A nanobody against Rpo8, one mutation at a time

The chemical problem at this site is to cover exposed nonpolar side chains while accommodating the charges and backbone groups scattered among them. The surface is mostly β-strand, with valines, a leucine and a loop tyrosine alongside acidic and basic residues. It belongs to Rpo8, a subunit of DNA-directed RNA polymerase from Thermoprotei. All structures and outcomes here are model predictions, and experiments might show otherwise.

Target sequence: MSHLKDSVIDHVYVKSIKKSIVPKIIIADLEGSNLKISMDIHQEVFNVKEGEKLEFVLSHSLPDYKEGEDFCARGVVVGFKEDERGFRAIVSLYGFLVVIYPRDREILKDYKPTDEIYLCLKKF

Starting nanobody: EVQLVESGGGQVETGGSLRLSCQASGSILSFVIVAWFRQRPGKEREFVATILIAYNIPTYGSSVKGRFTISRDNAKSTVYLQMNSLKPEDTAVYYCYAKGRYYKSWGQGTQVTVSS

Computed backbone of the complex, before any changes:
């Protein structure tokens, strides 16, 4: 309830999908009004299609989700980088890289390096 | 359980350099991240730097960016913190921290003292 209101949430669409050199891994670029996200996805764990709309959730607490339909994983905030590519958060889902480009760095103000988090892609 | 041992601390004058080492009792490839934190006298422990082990991606706290470099040597099961252009305010106990999927571990710390 109240911890869901502390979450970072955006409605995103799958802008593009690229194959990784690692078999069965894709790199999905997701775009919403507040976030751009590049993330590794294992195709056997979660299927996405270009143009598909999803709800992205980053939270310190496990959000509500539909097991078998939605994707939710534990992860860790590695930290933040800022250079010619812009300000971004580096996140690991314990072997899978996620890079989050917030429109405004204030969106991620409550997240710090080494924070344990949950990251979800929810179907809607 | 993986143990972490820091070394390389000591006393150095302002503007000097030191390299800290964090050696793991097992392979660092079993970790997701390794980080350095420090605790200055009378202060809470604060973030210094991280490295995402598998991807070799470093990140830094604002107070050390440009002066400190975190790196890894998988063969030696060791993470380093190269500290250049040291200032008196860098005086602290430096701690290594490692996070894996199912565990986390802290080292015992190594003292760095920067004299004016």
């Amino acid at each position: 309830m109240s911890h869901l209101k502390d979450s970072v949430i955006d409605h995103v669409y799958v802008k593009s999908i690229k194959k990784s050199i690692v078999p069965k891994i894709i790199i999905a670029d997701l775009e919403g009004s507040n976030l751009k996200i590049s993330m590794d996805i294992h195709q056997e764990v979660f299927n996405v299609k270009e143009g598909e709309k999803l709800e992205f959730v980053l939270s310190h607490s496990l959000p509500d989700y539909k097991e078998g339909e939605d994707f939710c994983a534990r992860g860790v905030v590695v930290g933040f980088k800022e250079d010619e590519r812009g300000f971004r958060a580096i996140v690991s889902l314990y072997g899978f890289l996620v890079v989050i480009y917030p429109r405004d760095r204030e969106i991620l103000k409550d997240y710090k390096p080494t924070d344990e988090i949950y990251l979800c892609l929810k179907k809607f | 359980e993986v143990q972490l041992v820091e070394s390389g601390g000591g006393q150095v004058e302002t503007g000097g350099s030191l390299r800290l080492s964090c050696q793991a009792s097992g392979s660092i490839l079993s970790f997701v991240i390794v980080a350095w934190f420090r605790q200055r006298p009378g202060k809470e422990r604060e973030f210094v730097a991280t490295i995402l082990i598998a991807y070799n991606i470093p990140t830094y706290g604002s107070s050390v960016k440009g002066r400190f470099t975190i790196s890894r040597d998988n063969a030696k099961s060791t993470v380093y913190l190269q500290m250049n252009s040291l200032k008196p305010e860098d005086t602290a106990v430096y701690y290594c921290y490692a996070k894996g999927r199912y565990y986390k571990s802290w080292g015992q710390g190594t003292q760095v003292t920067v004299s004016s």

Numbering is sequential along each chain and follows no antibody scheme. Every mutation is in the nanobody and is made on the working design, the best version so far, which at first is the starting sequence.

The Thr50 to Leu mutant is a drop, predicted to bind far worse. Thr50, in CDR2, rests against target Val78 and hydrogen bonds to its backbone. With leucine, no reliable pose emerges. The larger side chain has no hydroxyl, so it may both crowd the strand and leave a backbone group unpaired.

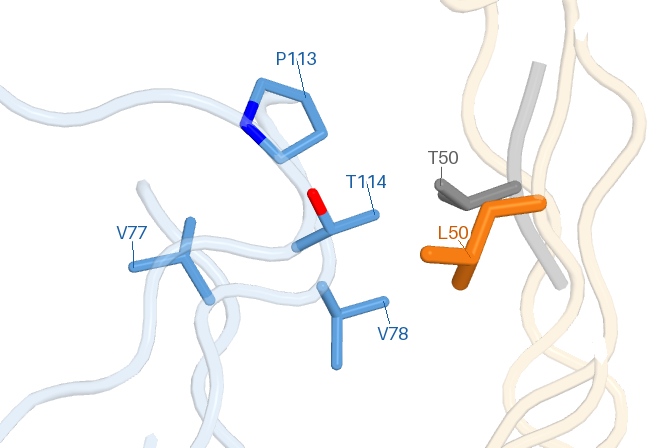
Thr50 to Leu near target Val77, Val78, Pro113 and Thr114, with the old side chain gray, the new one orange and target residues blue. These views use one predicted model apiece and draw its polar contacts as dashes; the text follows the consensus of the predictions, so the two can differ.

The verdict on Gly100 to Asn is improved predicted binding, and this mutant becomes the working design. Both residues only graze target Tyr94 from CDR3, so the contacts do not explain the gain. Replacing a flexible glycine might steady the loop.

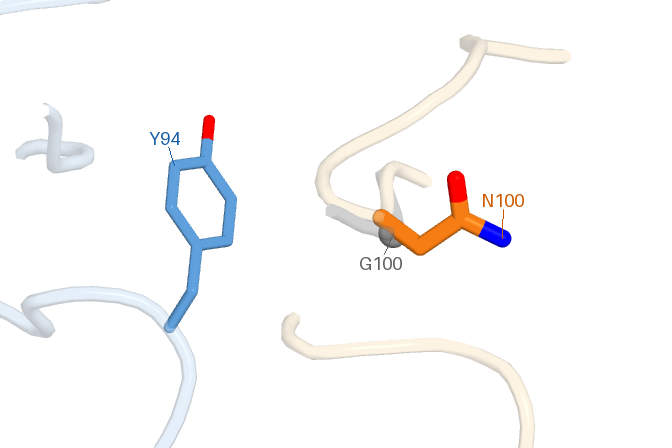
Gly100 to Asn beside target Tyr94.

Looking at Arg101 to Pro, the predicted call is greatly reduced binding. Arg101, in CDR3, lies against target Tyr94 and hydrogen bonds through its own backbone to target Arg74. Proline keeps both contacts, so the cost may lie in the lost charge and reach, or in a constrained loop.

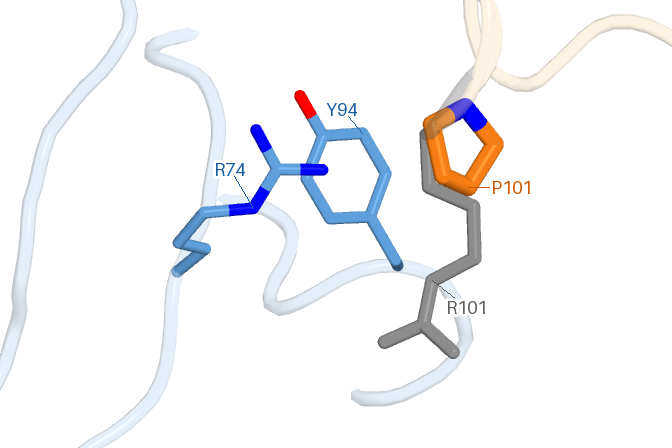
Arg101 to Pro with target Arg74 and Tyr94.

Consider Arg101 to Leu, which is expected to worsen binding greatly. Leucine still meets target Tyr94, but the backbone hydrogen bond to target Arg74 disappears. Proline keeps that bond and also fares badly, which suggests that something about the arginine side chain itself matters.

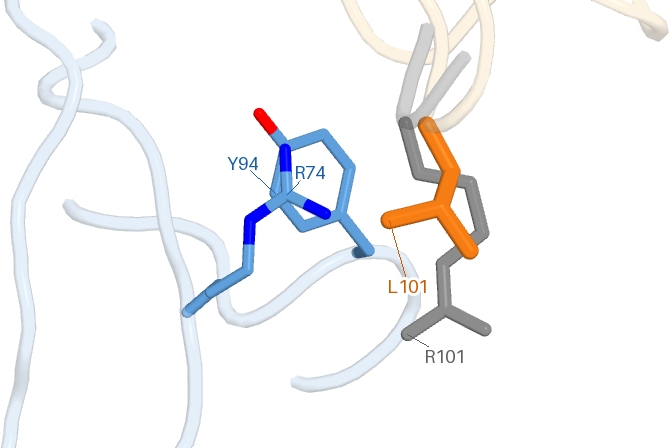
Arg101 to Leu with target Arg74 and Tyr94.

Versus the working design, Thr50 to Tyr is predicted to be much the weaker binder. Threonine's hydrogen bond and packing at target Val78 give way to an uncertain pose. Tyrosine has a hydroxyl, but at the far end of a bulky ring. Together with leucine, this points to a tight space suited to a short polar residue.

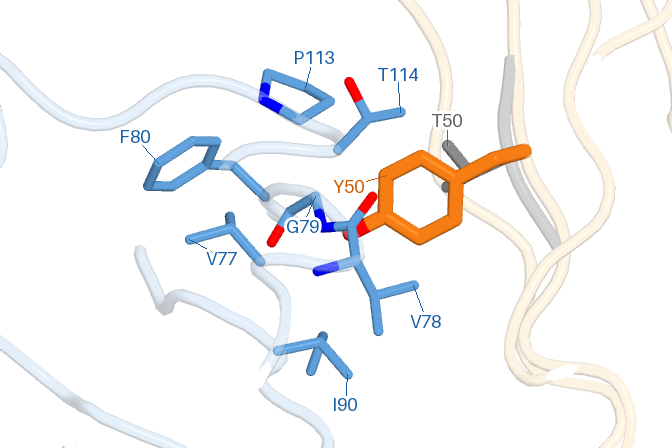
Thr50 to Tyr, laid onto the earlier pose, near target Val78, Gly79, Phe80 and Pro113.

The Ile33 to Thr mutant is discarded, with far worse predicted binding. Ile33, in CDR1, nestles against target Val76, Val78 and Thr114, and the mutant finds no dependable placement. Threonine keeps the branching but is smaller and polar, probably a poor cover for the valines.

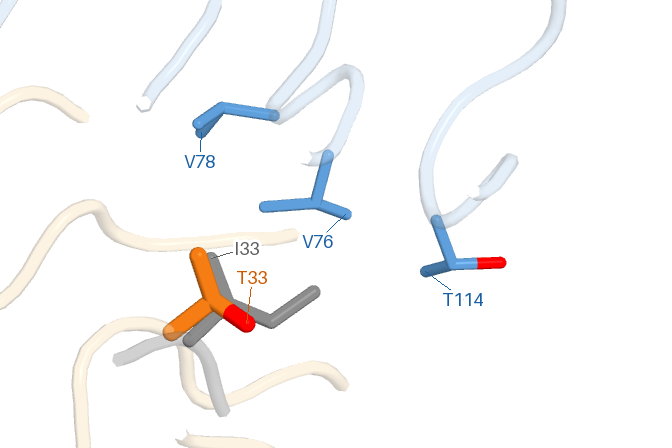
Ile33 to Thr against target Val76, Val78 and Thr114.

The verdict on Arg101 to Lys is essentially unchanged predicted binding, so arginine stays. Lysine preserves the packing on target Tyr94 and the backbone bond to target Arg74. It shares length, flexibility and positive charge with arginine, and the gap between this pair and proline or leucine plausibly comes from those traits.

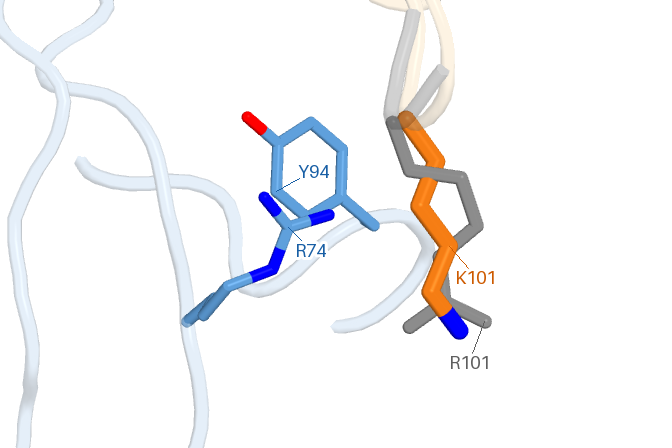
Arg101 to Lys with target Arg74 and Tyr94.

For Ile57 to Ala, the predicted call is sharply reduced binding. Ile57, in CDR2, leans on target Leu97, and with alanine the complex cannot be placed with confidence. A methyl group is probably too short to maintain this hydrophobic contact.

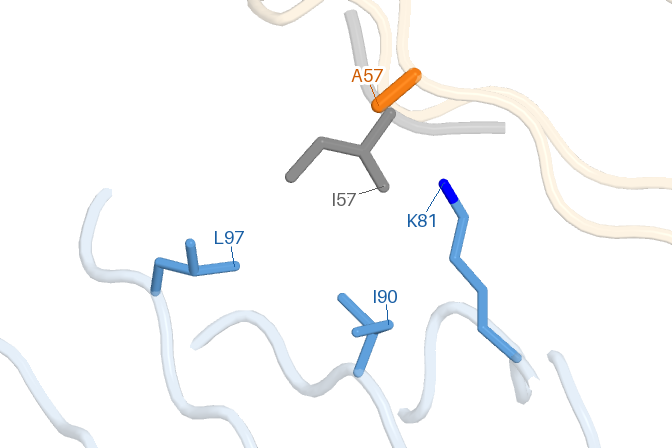
Ile57 to Ala near target Lys81, Ile90 and Leu97.

Consider Ile57 to Val, which is expected to worsen binding, though less than alanine does. Valine loses the packing on target Leu97 and merely brushes target Lys81. The decline from isoleucine through valine to alanine suggests that nonpolar reach matters here, down to a single carbon.

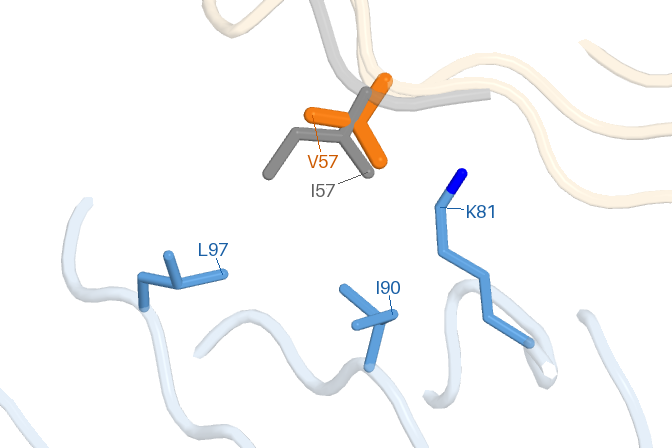
Ile57 to Val near target Lys81, Ile90 and Leu97.

Against the working design, Ile33 to Tyr is predicted to be far the weaker binder. No trustworthy pose replaces isoleucine's fit against target Val76, Val78 and Thr114. With both a smaller polar residue and a large aromatic one faring badly, this patch seems to need a medium-sized aliphatic partner.

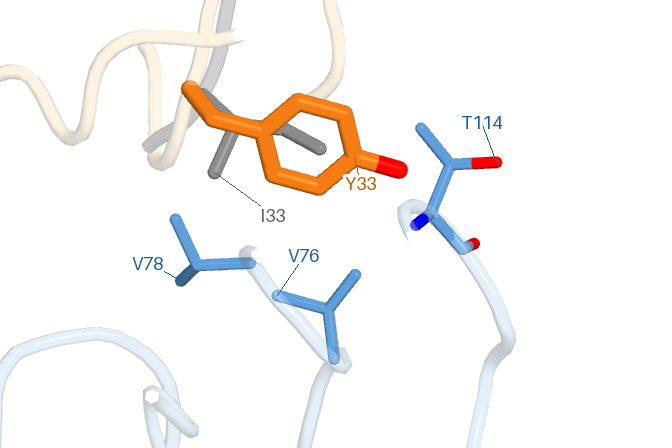
Ile33 to Tyr, laid onto the earlier pose, with target Val76, Val78 and Thr114.

The Lys99 to Ser mutant is set aside, predicted to bind far worse. Lys99, in CDR3, lies along target Val76 and Glu116 and forms a salt bridge with the glutamate. Serine makes no lasting contact with the target, presumably because it has neither the length nor the charge.

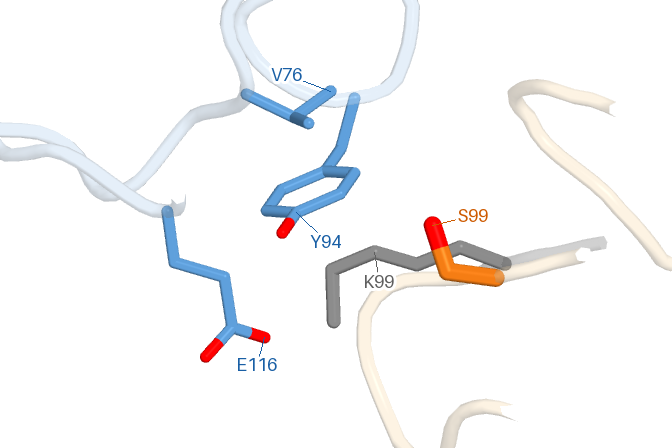
Lys99 to Ser near target Val76, Tyr94 and Glu116.

The verdict on Thr59 to Glu is a steep fall in predicted binding. Thr59, at the end of CDR2, hydrogen bonds to the backbone of target Val78 and sits on target Gly79 and Phe80. Glutamate yields no convincing pose. A longer, charged side chain is probably hard to fit so close to the strand, and it cannot donate a hydrogen bond as threonine can.

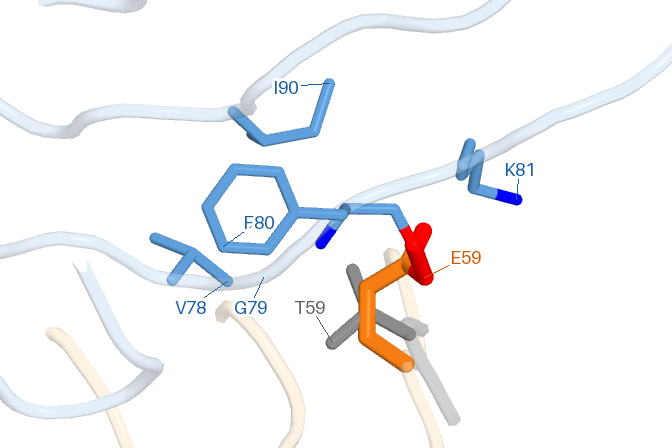
Thr59 to Glu along target Val78, Gly79, Phe80 and Lys81.

Looking at Tyr55 to Thr, the predicted call is much reduced binding. Tyr55, in CDR2, hydrogen bonds to target Asp40 and to the backbone of target Gly95 and Leu97, while packing on that leucine. The mutant's placement is unreliable. Threonine retains a hydroxyl but likely cannot carry it far enough to reach these partners.

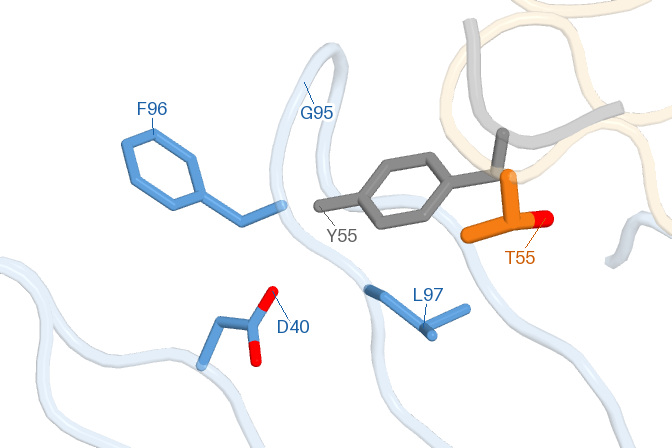
Tyr55 to Thr, laid onto the earlier pose, with target Asp40, Gly95, Phe96 and Leu97.

Consider Thr59 to Leu, which is expected to weaken binding greatly. Leucine touches target Val78, Gly79, Lys81 and Ile90, but gives up threonine's hydrogen bond and its contact with target Phe80. Other nanobody residues lose their hold too: Thr50 its bond to the target Val78 backbone, Ile57 its packing on target Leu97, and Pro58 its backbone bond to target Lys81. The extra bulk appears to displace CDR2, so new contacts at one position come at the neighbors' expense.

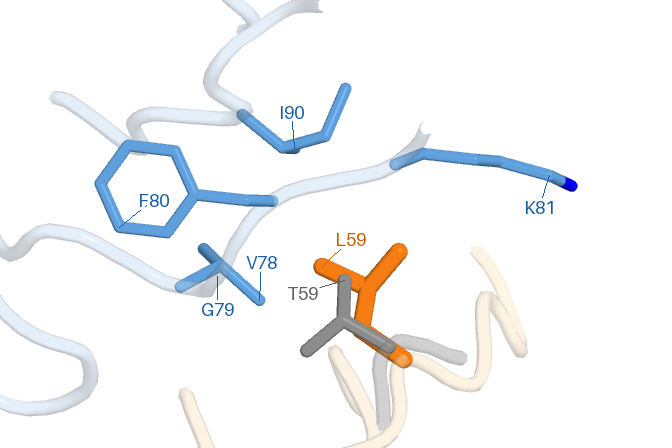
Thr59 to Leu along target Val78, Gly79, Phe80, Lys81 and Ile90.

Versus the working design, Val32 to Thr is predicted to be about an equally good binder, and valine is retained. Either residue rests on target Tyr94 from CDR1. Their shapes are nearly the same, and this contact seems to tolerate a hydroxyl in place of a methyl.

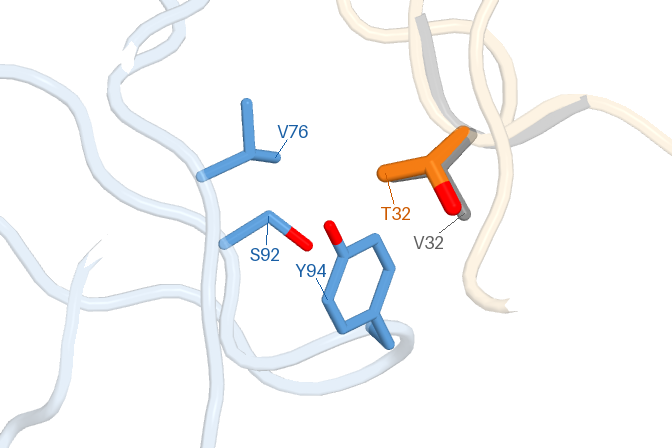
Val32 to Thr near target Val76, Ser92 and Tyr94.

The Lys99 to Gly mutant is a drop, with far poorer predicted binding. Glycine has no side chain to cover target Val76 or pair with target Glu116, and no clear pose results. Like serine, it removes charge and length together, so their contributions cannot be separated.

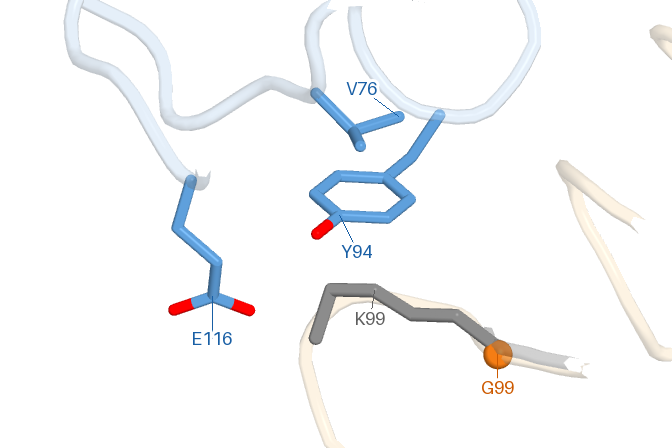
Lys99 to Gly, laid onto the earlier pose, near target Val76, Tyr94 and Glu116.

The verdict on Phe31 to Leu is about the same predicted binding, and phenylalanine stays. Neither side chain keeps in touch with the target, which probably explains why this CDR1 exchange matters so little.

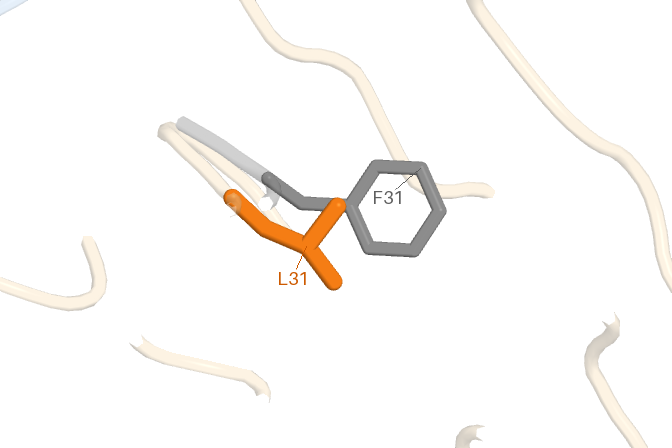
Phe31 to Leu, with no target residue near enough to be drawn.

For Tyr55 to Arg, the predicted call is enhanced binding, and this mutant becomes the working design. Arginine gives up tyrosine's hydrogen bonds to the backbone of target Gly95 and Leu97, but still packs on the leucine and now forms a salt bridge with target Asp40. Unlike threonine it has the reach, and the charge pair apparently outweighs what is lost.

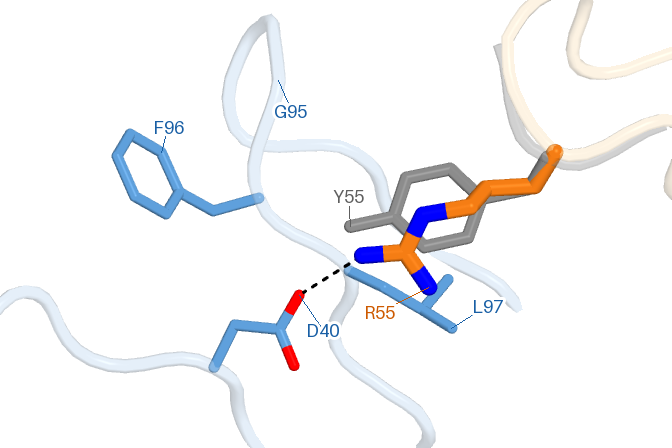
Tyr55 to Arg with target Asp40, Gly95, Phe96 and Leu97.

The best design overall carries Gly100 to Asn and Tyr55 to Arg. It is predicted to bind far better than the starting nanobody, with a confidently modelled interface.

Final nanobody: EVQLVESGGGQVETGGSLRLSCQASGSILSFVIVAWFRQRPGKEREFVATILIARNIPTYGSSVKGRFTISRDNAKSTVYLQMNSLKPEDTAVYYCYAKNRYYKSWGQGTQVTVSS

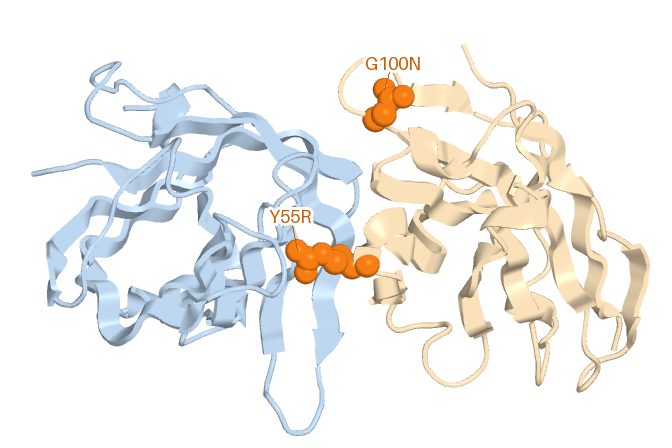
The whole final complex, with the target pale blue, the nanobody pale orange and the side chains that differ from the start as orange spheres.

For this target, the predictions favor closely fitted aliphatic packing supported by well-placed positive charges. Nanobody Ile33 covers target Val76, Val78 and Thr114, and Ile57 reaches target Leu97. Short polar threonines suit nanobody positions 50 and 59, against the target strand from Val78 to Phe80. Long basic side chains suit the target's acids, with nanobody Arg55 at Asp40 and Lys99 at Glu116. Nanobody position 101 takes arginine or lysine against target Tyr94, even with the like charge of target Arg74 nearby, and position 100 prefers asparagine to glycine for reasons that remain unclear.

Nanobody positions 31 and 32 tolerate the conservative exchanges tried. Nanobody Phe37, Phe47, Leu52, Pro58, Lys65 and Tyr97 also contact the target, but their preferences are untested. On the nanobody, the predictions argue against added bulk at 50 or 59, a polar or bulky aromatic replacement at 33, shorter side chains at 55, 57 or 99, and proline or leucine at 101.